Nanobody variants against a DUF4258 domain-containing protein

The target is a bacterial DUF4258 domain-containing protein: MDIKQLQRLYNISDSNIKWAKHCFERMQERDISINDVESCLQTGEIIEDYPDDFPHPSCLIFGYTKKNKILHIVVGSNGDTIFFITAYYPNTDKFEMDLKTRKGR

The starting nanobody, numbered sequentially along its chain: EVQLVESGGGLVQPGGSLRLSCAASGFLFLLQDISWVRQAPGKGLEWIGRIDVIGDTDYNPSLKSLVTISRDNSKNTLYLQMNSLRAEDTATYYCARDAPYGDETFDIWGQGTTVTVSS

Here is the predicted structure of the unmutated complex.
Amino acid sequence: MDIKQLQRLYNISDSNIKWAKHCFERMQERDISINDVESCLQTGEIIEDYPDDFPHPSCLIFGYTKKNKILHIVVGSNGDTIFFITAYYPNTDKFEMDLKTRKGR
Amino acid sequence: EVQLVESGGGLVQPGGSLRLSCAASGFLFLLQDISWVRQAPGKGLEWIGRIDVIGDTDYNPSLKSLVTISRDNSKNTLYLQMNSLRAEDTATYYCARDAPYGDETFDIWGQGTTVTVSS
Repeated sequence: MDIKQLQRLYNISDSNIKWAKHCFERMQERDISINDVESCLQTGEIIEDYPDDFPHPSCLIFGYTKKNKILHIVVGSNGDTIFFITAYYPNTDKFEMDLKTRKGR
Repeated sequence: EVQLVESGGGLVQPGGSLRLSCAASGFLFLLQDISWVRQAPGKGLEWIGRIDVIGDTDYNPSLKSLVTISRDNSKNTLYLQMNSLRAEDTATYYCARDAPYGDETFDIWGQGTTVTVSS
């Protein structure tokens, strides 16, 4: 997955954007807005890549909300469509202090 | 290949406890919500609960006092802890990935592990 390709797909039209079934539920539980997820994509970088995910490749993106909070989003794509799978505020339980490097590999 | 494999089923006495395991292939464990579902003999599917990528859980309200779902990312495994088991908990227990896209609820299923609660 290429972060610039995902950003281009996002910017083409709303028809290229889908939201996974539980994504909004998770966002609501975590007080994450649509704008926060979009800002994370536009400011973000891919920190983990999962090319063998089913049915489509997916990745973990590190980025920033408009209020400058660090956010993680999980994104899938089939090359034409961006699927927002989930979003959460990372912490140091699973990630190093940079919130980009997964602990304990 | 993408797989979920349950284990830990067996015979247990009423009032006992049991922990089931669900081993996930590679990246499945890190990406998506995974649910535990059971089917008693001759009955329909009953959703037990789900755990998400960061460990947050949701439970069937009728079961939440009896069960705990947890995950161990280092082993790509999630667990179902069941306590105070009764005969009505006799069932085949499945783990299943909550489908991220489309209309179906679950898109990847394990083969199941059978729990029998009997004296």

Every structure and every effect described here comes from computational prediction, and none is measured.

Round 1 makes the edit D56K in CDR2 and gives a poorer predicted binder than the starting design, which serves as the reference until a variant outranks it. Binder D56 forms a salt bridge with target R30. Lysine reverses the charge, probably turning attraction into repulsion, and the variant cannot be placed on the target with confidence.

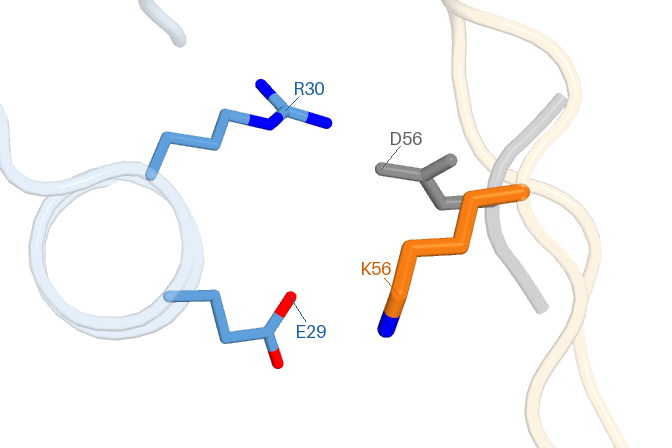
D56K beside target E29 and R30, with the old side chain in gray, the new one in orange and target residues in blue. In every panel, a dashed line is a polar contact in that particular model; only those that persist from model to model count as bonds in the text.

Round 2, Y101M in CDR3, also yields a poorer predicted binder. The tyrosine rests against target P55, H56, F83 and I85, a largely nonpolar patch built from a loop and a strand. Methionine is hydrophobic but flexible, and may cover this surface less well than a flat ring. Its own contacts are uncertain.

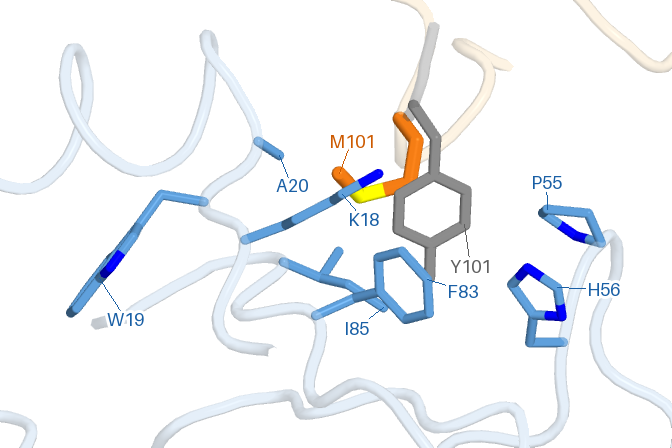
Y101M with nearby target residues, including P55, H56, F83 and I85.

In round 3, the CDR3 edit R97L makes the nanobody a poorer predicted binder. Arginine pairs with target D53 and hydrogen-bonds to the backbone of target F54. A leucine side chain can do neither, which may be why no reliable binding mode emerges.

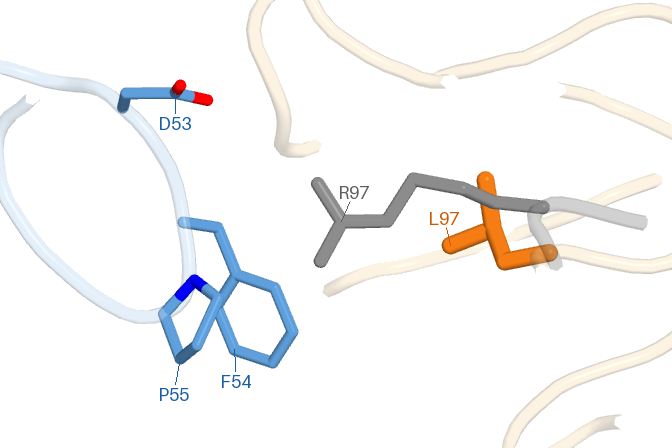
R97L next to target D53, F54 and P55.

Round 4 tries Y101I, and the result is a poorer predicted binder. Isoleucine is nonpolar, but short and branched, so it probably cannot span target P55, H56, F83 and I85 as the tyrosine does. The complex is too uncertain to confirm this.

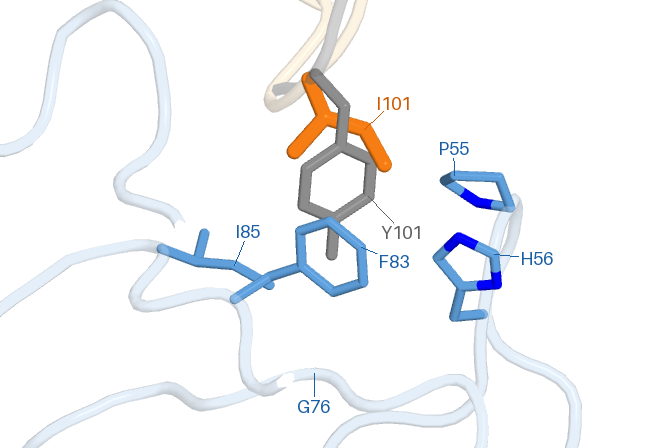
Y101I among target P55, H56, G76, F83 and I85.

With Y101T, round 5 produces a poorer predicted binder as well. Threonine keeps a hydroxyl but gives up the ring that lies on the target patch, and the nanobody's placement becomes doubtful. A hydroxyl on a small side chain appears to be no substitute.

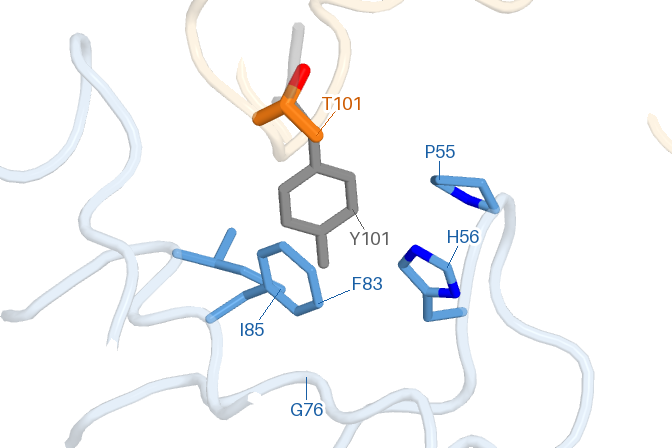
Y101T and target P55, H56, G76, F83 and I85.

Round 6 tests Y101E, which is a poorer predicted binder than the reference. Glutamate would bring a charge to the surface around target F83 and I85, where shedding its water is likely to be costly. No dependable pose results, and Y101 stays.

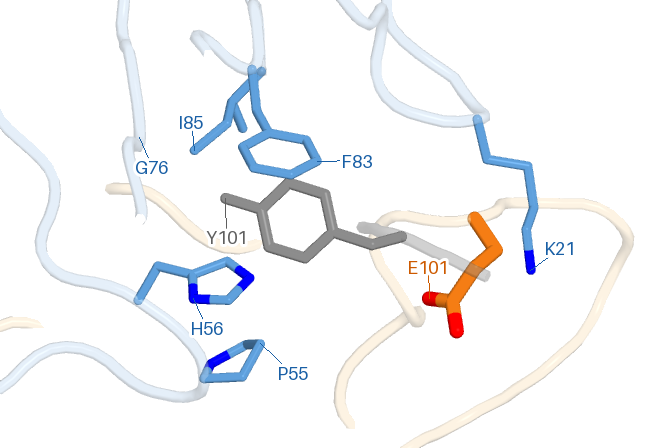
Y101E laid onto the earlier design's pose, near target K21, P55, H56, F83 and I85.

Round 7 makes the edit L28T in CDR1, and the variant is a far better predicted binder. Leucine has no consistent contact with the target. Threonine sits against target Y50 and D53 and hydrogen-bonds to D53 through both its side chain and its backbone, so a small polar residue seems to suit this carboxylate and anchor the loop.

Elsewhere, binder V2, V53 and Y101 gain contact with target F54, T86 and G76, respectively. Binder D58 is no longer close to the like charge of target E25, while binder R97 loses its salt bridge to target D53. L28T is carried forward in the new reference.

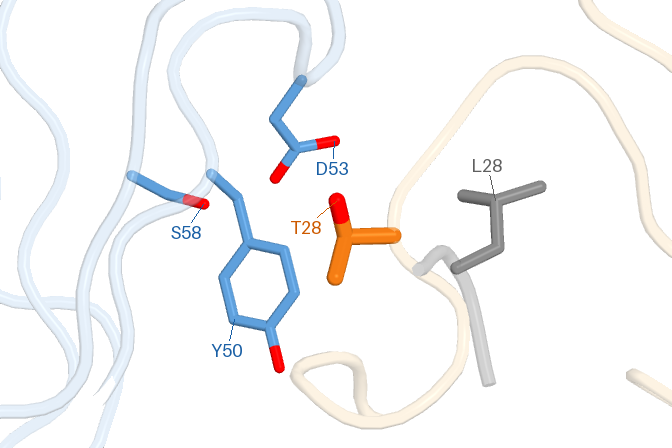
L28T beside target Y50, D53 and S58.

In round 8, D56F gives a far poorer predicted binder than this reference. Phenylalanine removes the salt bridge to target R30, and the pose becomes unreliable. Since both a neutral and a positive replacement do worse than aspartate, loss of the negative charge is the likely common cause.

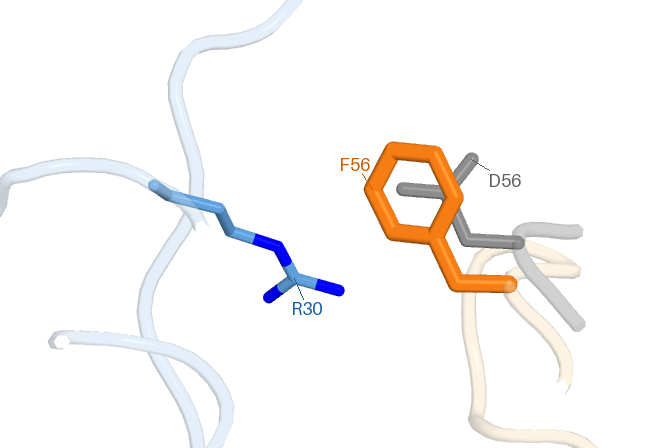
D56F next to target R30.

Round 9 introduces I54F in CDR2, making a much poorer predicted binder. Isoleucine lies against target R30 and Y88. An aromatic ring could in principle stack on either, but no convincing complex is predicted, perhaps because the larger, flatter side chain does not fit.

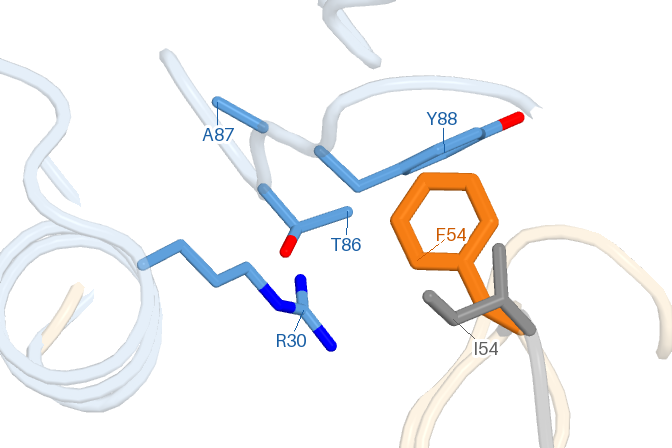
I54F laid onto the earlier design's pose, with target R30, T86, A87 and Y88.

D33F, the CDR1 edit of round 10, leaves a far poorer predicted binder. In the reference, this aspartate touches target H22 and forms a salt bridge with target R26. Phenylalanine removes the charge and adds bulk beside the target helix. Either could matter, and the new contacts cannot be read reliably.

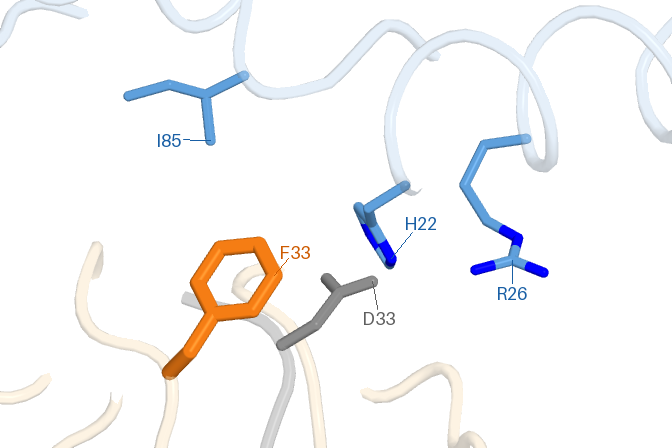
D33F with target H22, R26 and I85.

Round 11 tries I54Q, and this variant is a much poorer predicted binder. Glutamine is more polar and flexible than the isoleucine that meets target R30 and Y88, and its position is unresolved. Together with I54F, this suggests that the site needs both nonpolar character and a compact shape.

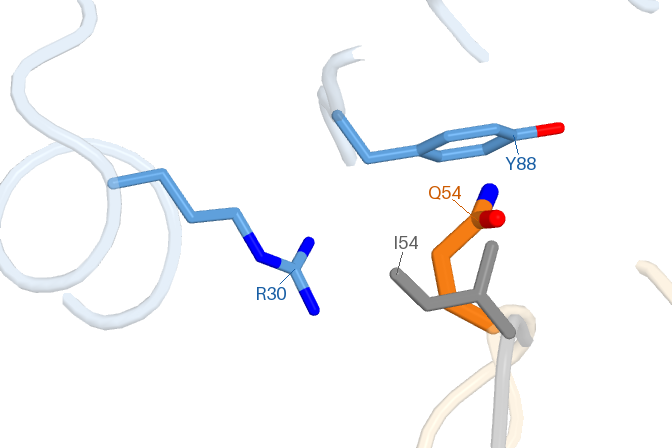
I54Q laid onto the earlier design's pose, beside target R30 and Y88.

In round 12, Q32Y in CDR1 yields a better predicted binder. Glutamine only grazes target D53, whereas tyrosine hydrogen-bonds to it and rests against both D53 and I85 of the target. The ring plausibly fills space where polar and nonpolar surfaces meet. Binder T105 also gains a backbone hydrogen bond to target H22. In exchange, binder D33 and D52 lose their packing against target H22 and R26, respectively, and binder R50 loses a salt bridge to target E25. The reference now carries L28T and Q32Y.

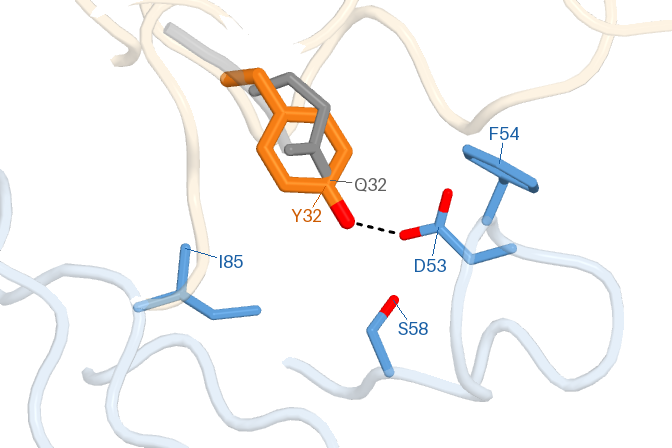
Q32Y among target D53, F54, S58 and I85.

Round 13 makes the edit T105P in CDR3, and the variant is about as good a predicted binder as the reference. Both residues hydrogen-bond to target H22 through the backbone, which may explain why the side chain matters little. The edit is not kept.

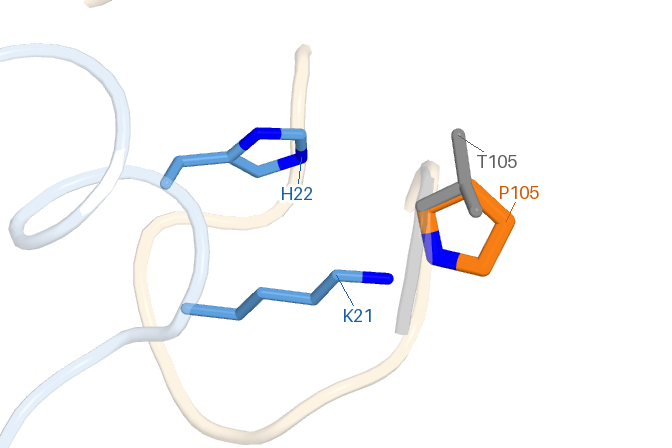
T105P near target K21 and H22.

Round 14, L31Y in CDR1, gives a far poorer predicted binder. Leucine nestles against target Y50 and V74. Tyrosine keeps both contacts, reaches target S58, C59 and L60, and hydrogen-bonds to target E48 and the L60 backbone. These local gains do not explain the result. Binder D98 and T105 both lose contact with target H22, however, so accommodating the larger ring may disturb CDR3.

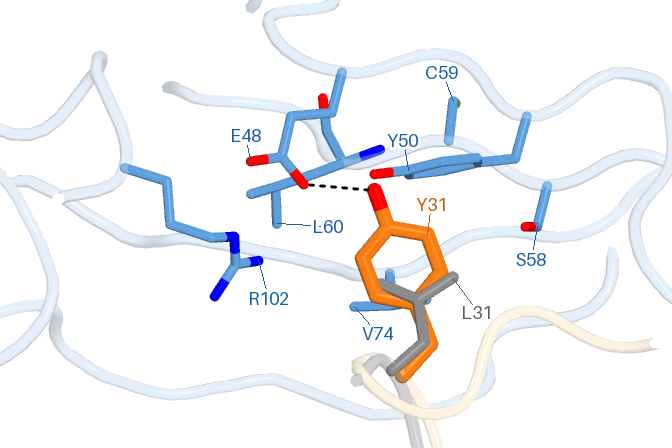
L31Y with surrounding target residues, including E48, Y50, S58, C59, L60 and V74.

With D98G in CDR3, round 15 produces a much poorer predicted binder. Aspartate leans on target H22, while glycine makes no lasting contact, and binder V53 also parts from target T86. Besides removing a side chain, glycine may make the loop too flexible to hold its shape.

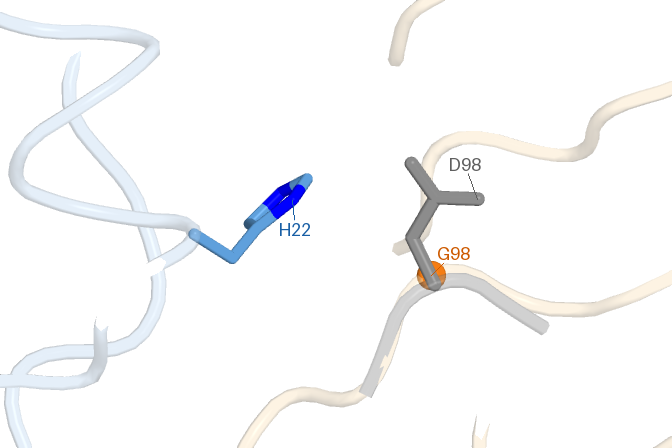
D98G beside target H22.

Round 16 tests D33Y, a far poorer predicted binder than the reference. Tyrosine cannot replace the salt bridge to target R26, and no trustworthy pose is found. As with D33F, a large neutral ring seems ill suited to a place held by a small acid.

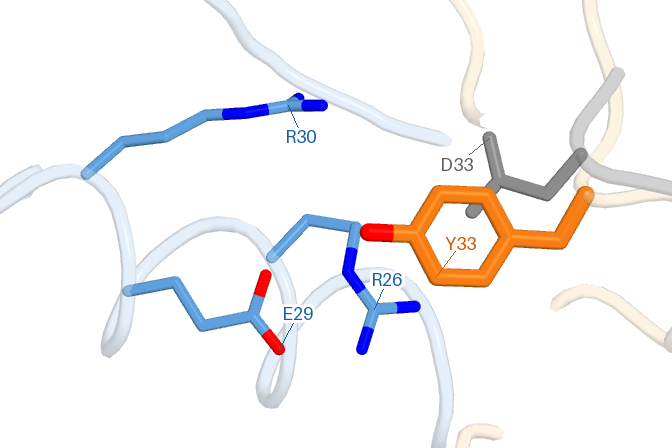
D33Y laid onto the earlier design's pose, with target R26, E29 and R30.

In round 17, Y101N makes the nanobody a much poorer predicted binder. Asparagine is small and polar, offering little to target P55, H56, F83 and I85, and the binding mode is uncertain. Every replacement tried here lacks an aromatic ring, which points to the ring as the important feature.

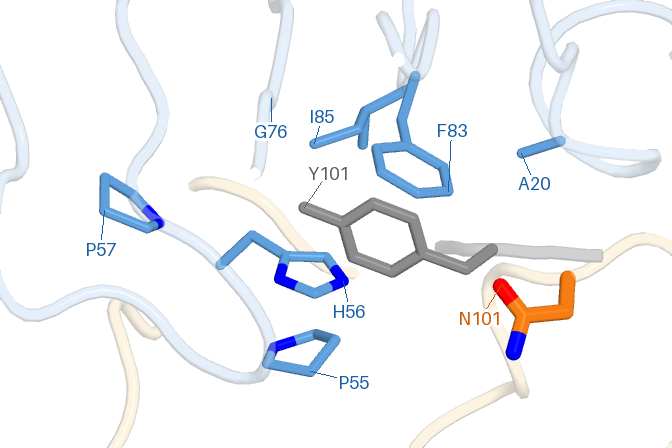
Y101N among target residues including P55, H56, P57, F83 and I85.

Round 18 makes the edit R50K in CDR2 and gives a poorer predicted binder. Arginine sits near the like charge of target R26 but also forms a salt bridge with target E29. Lysine keeps the unfavorable neighbor and loses the bridge, possibly because of its shorter reach. Binder D33 regains contact with target H22, but binder D98 and T105 lose theirs, and binder V53 leaves target T86.

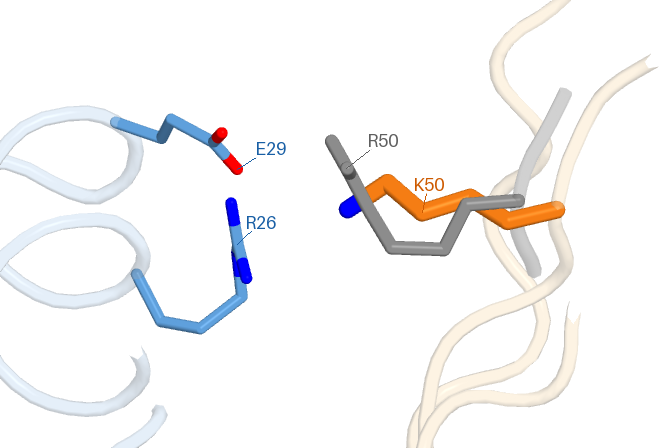
R50K next to target R26 and E29.

R97I, in round 19, results in a far poorer predicted binder. Arginine hydrogen-bonds to the backbone of target F54, while isoleucine finds no stable partner. Binder I108 loses its contact with target F54, and binder T105 its hydrogen bond to target H22. New contacts from binder R50 to target R26 and from the binder A99 backbone to target H22 apparently do not compensate. R97 thus seems to matter even without its earlier salt bridge, and both R97I and R97L remove its ability to donate a side-chain hydrogen bond.

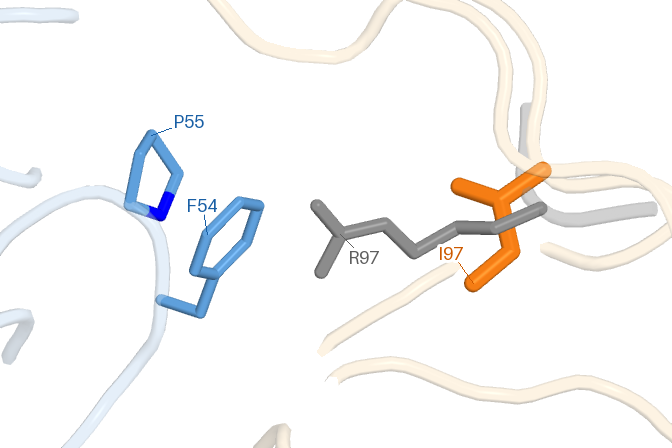
R97I beside target F54 and P55.

The best design of the series is the round 12 variant, carrying L28T and Q32Y. It is a far better predicted binder than the starting design, and its interface is modelled with confidence.

Its sequence: EVQLVESGGGLVQPGGSLRLSCAASGFTFLLYDISWVRQAPGKGLEWIGRIDVIGDTDYNPSLKSLVTISRDNSKNTLYLQMNSLRAEDTATYYCARDAPYGDETFDIWGQGTTVTVSS

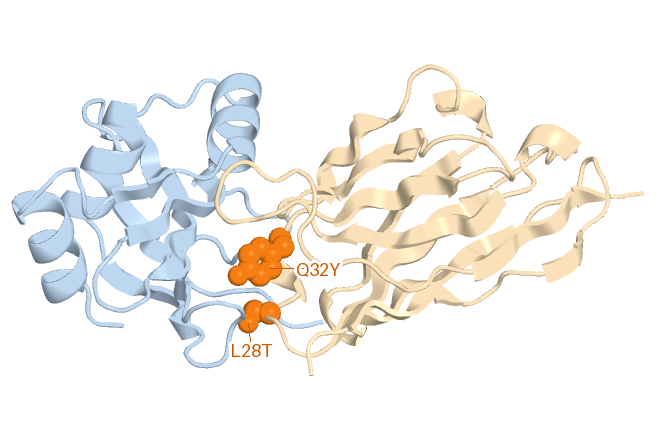
The whole final complex, with the target in pale blue, the binder in pale orange and the side chains that differ from the start as orange spheres.

Against this target, the predictions favor a CDR1 that offers hydrogen bonds to target D53, from a small polar residue at binder position 28 and a tyrosine at 32 that also reaches target I85. They favor acids facing the target's helical arginines, with binder D33 at R26 and binder D52, which is never varied, at R30. Aspartate is also preferred at binder position 56, although its bridge to target R30 is absent from the final model. At position 50, arginine reaches target E29 where lysine does not.

The nonpolar contacts appear to depend on shape: binder L31 against target Y50 and V74, binder I54 against target R30 and Y88, and the ring of binder Y101 across target P55, H56, F83 and I85. In CDR3, the predictions also favor R97 for the target F54 backbone and D98 for target H22, while position 105 accepts threonine or proline. They disfavor aromatic bulk at binder positions 31, 33, 54 and 56, a positive charge at 56, glutamine at 54, aliphatic residues at 97, glycine at 98 and loss of the ring at 101.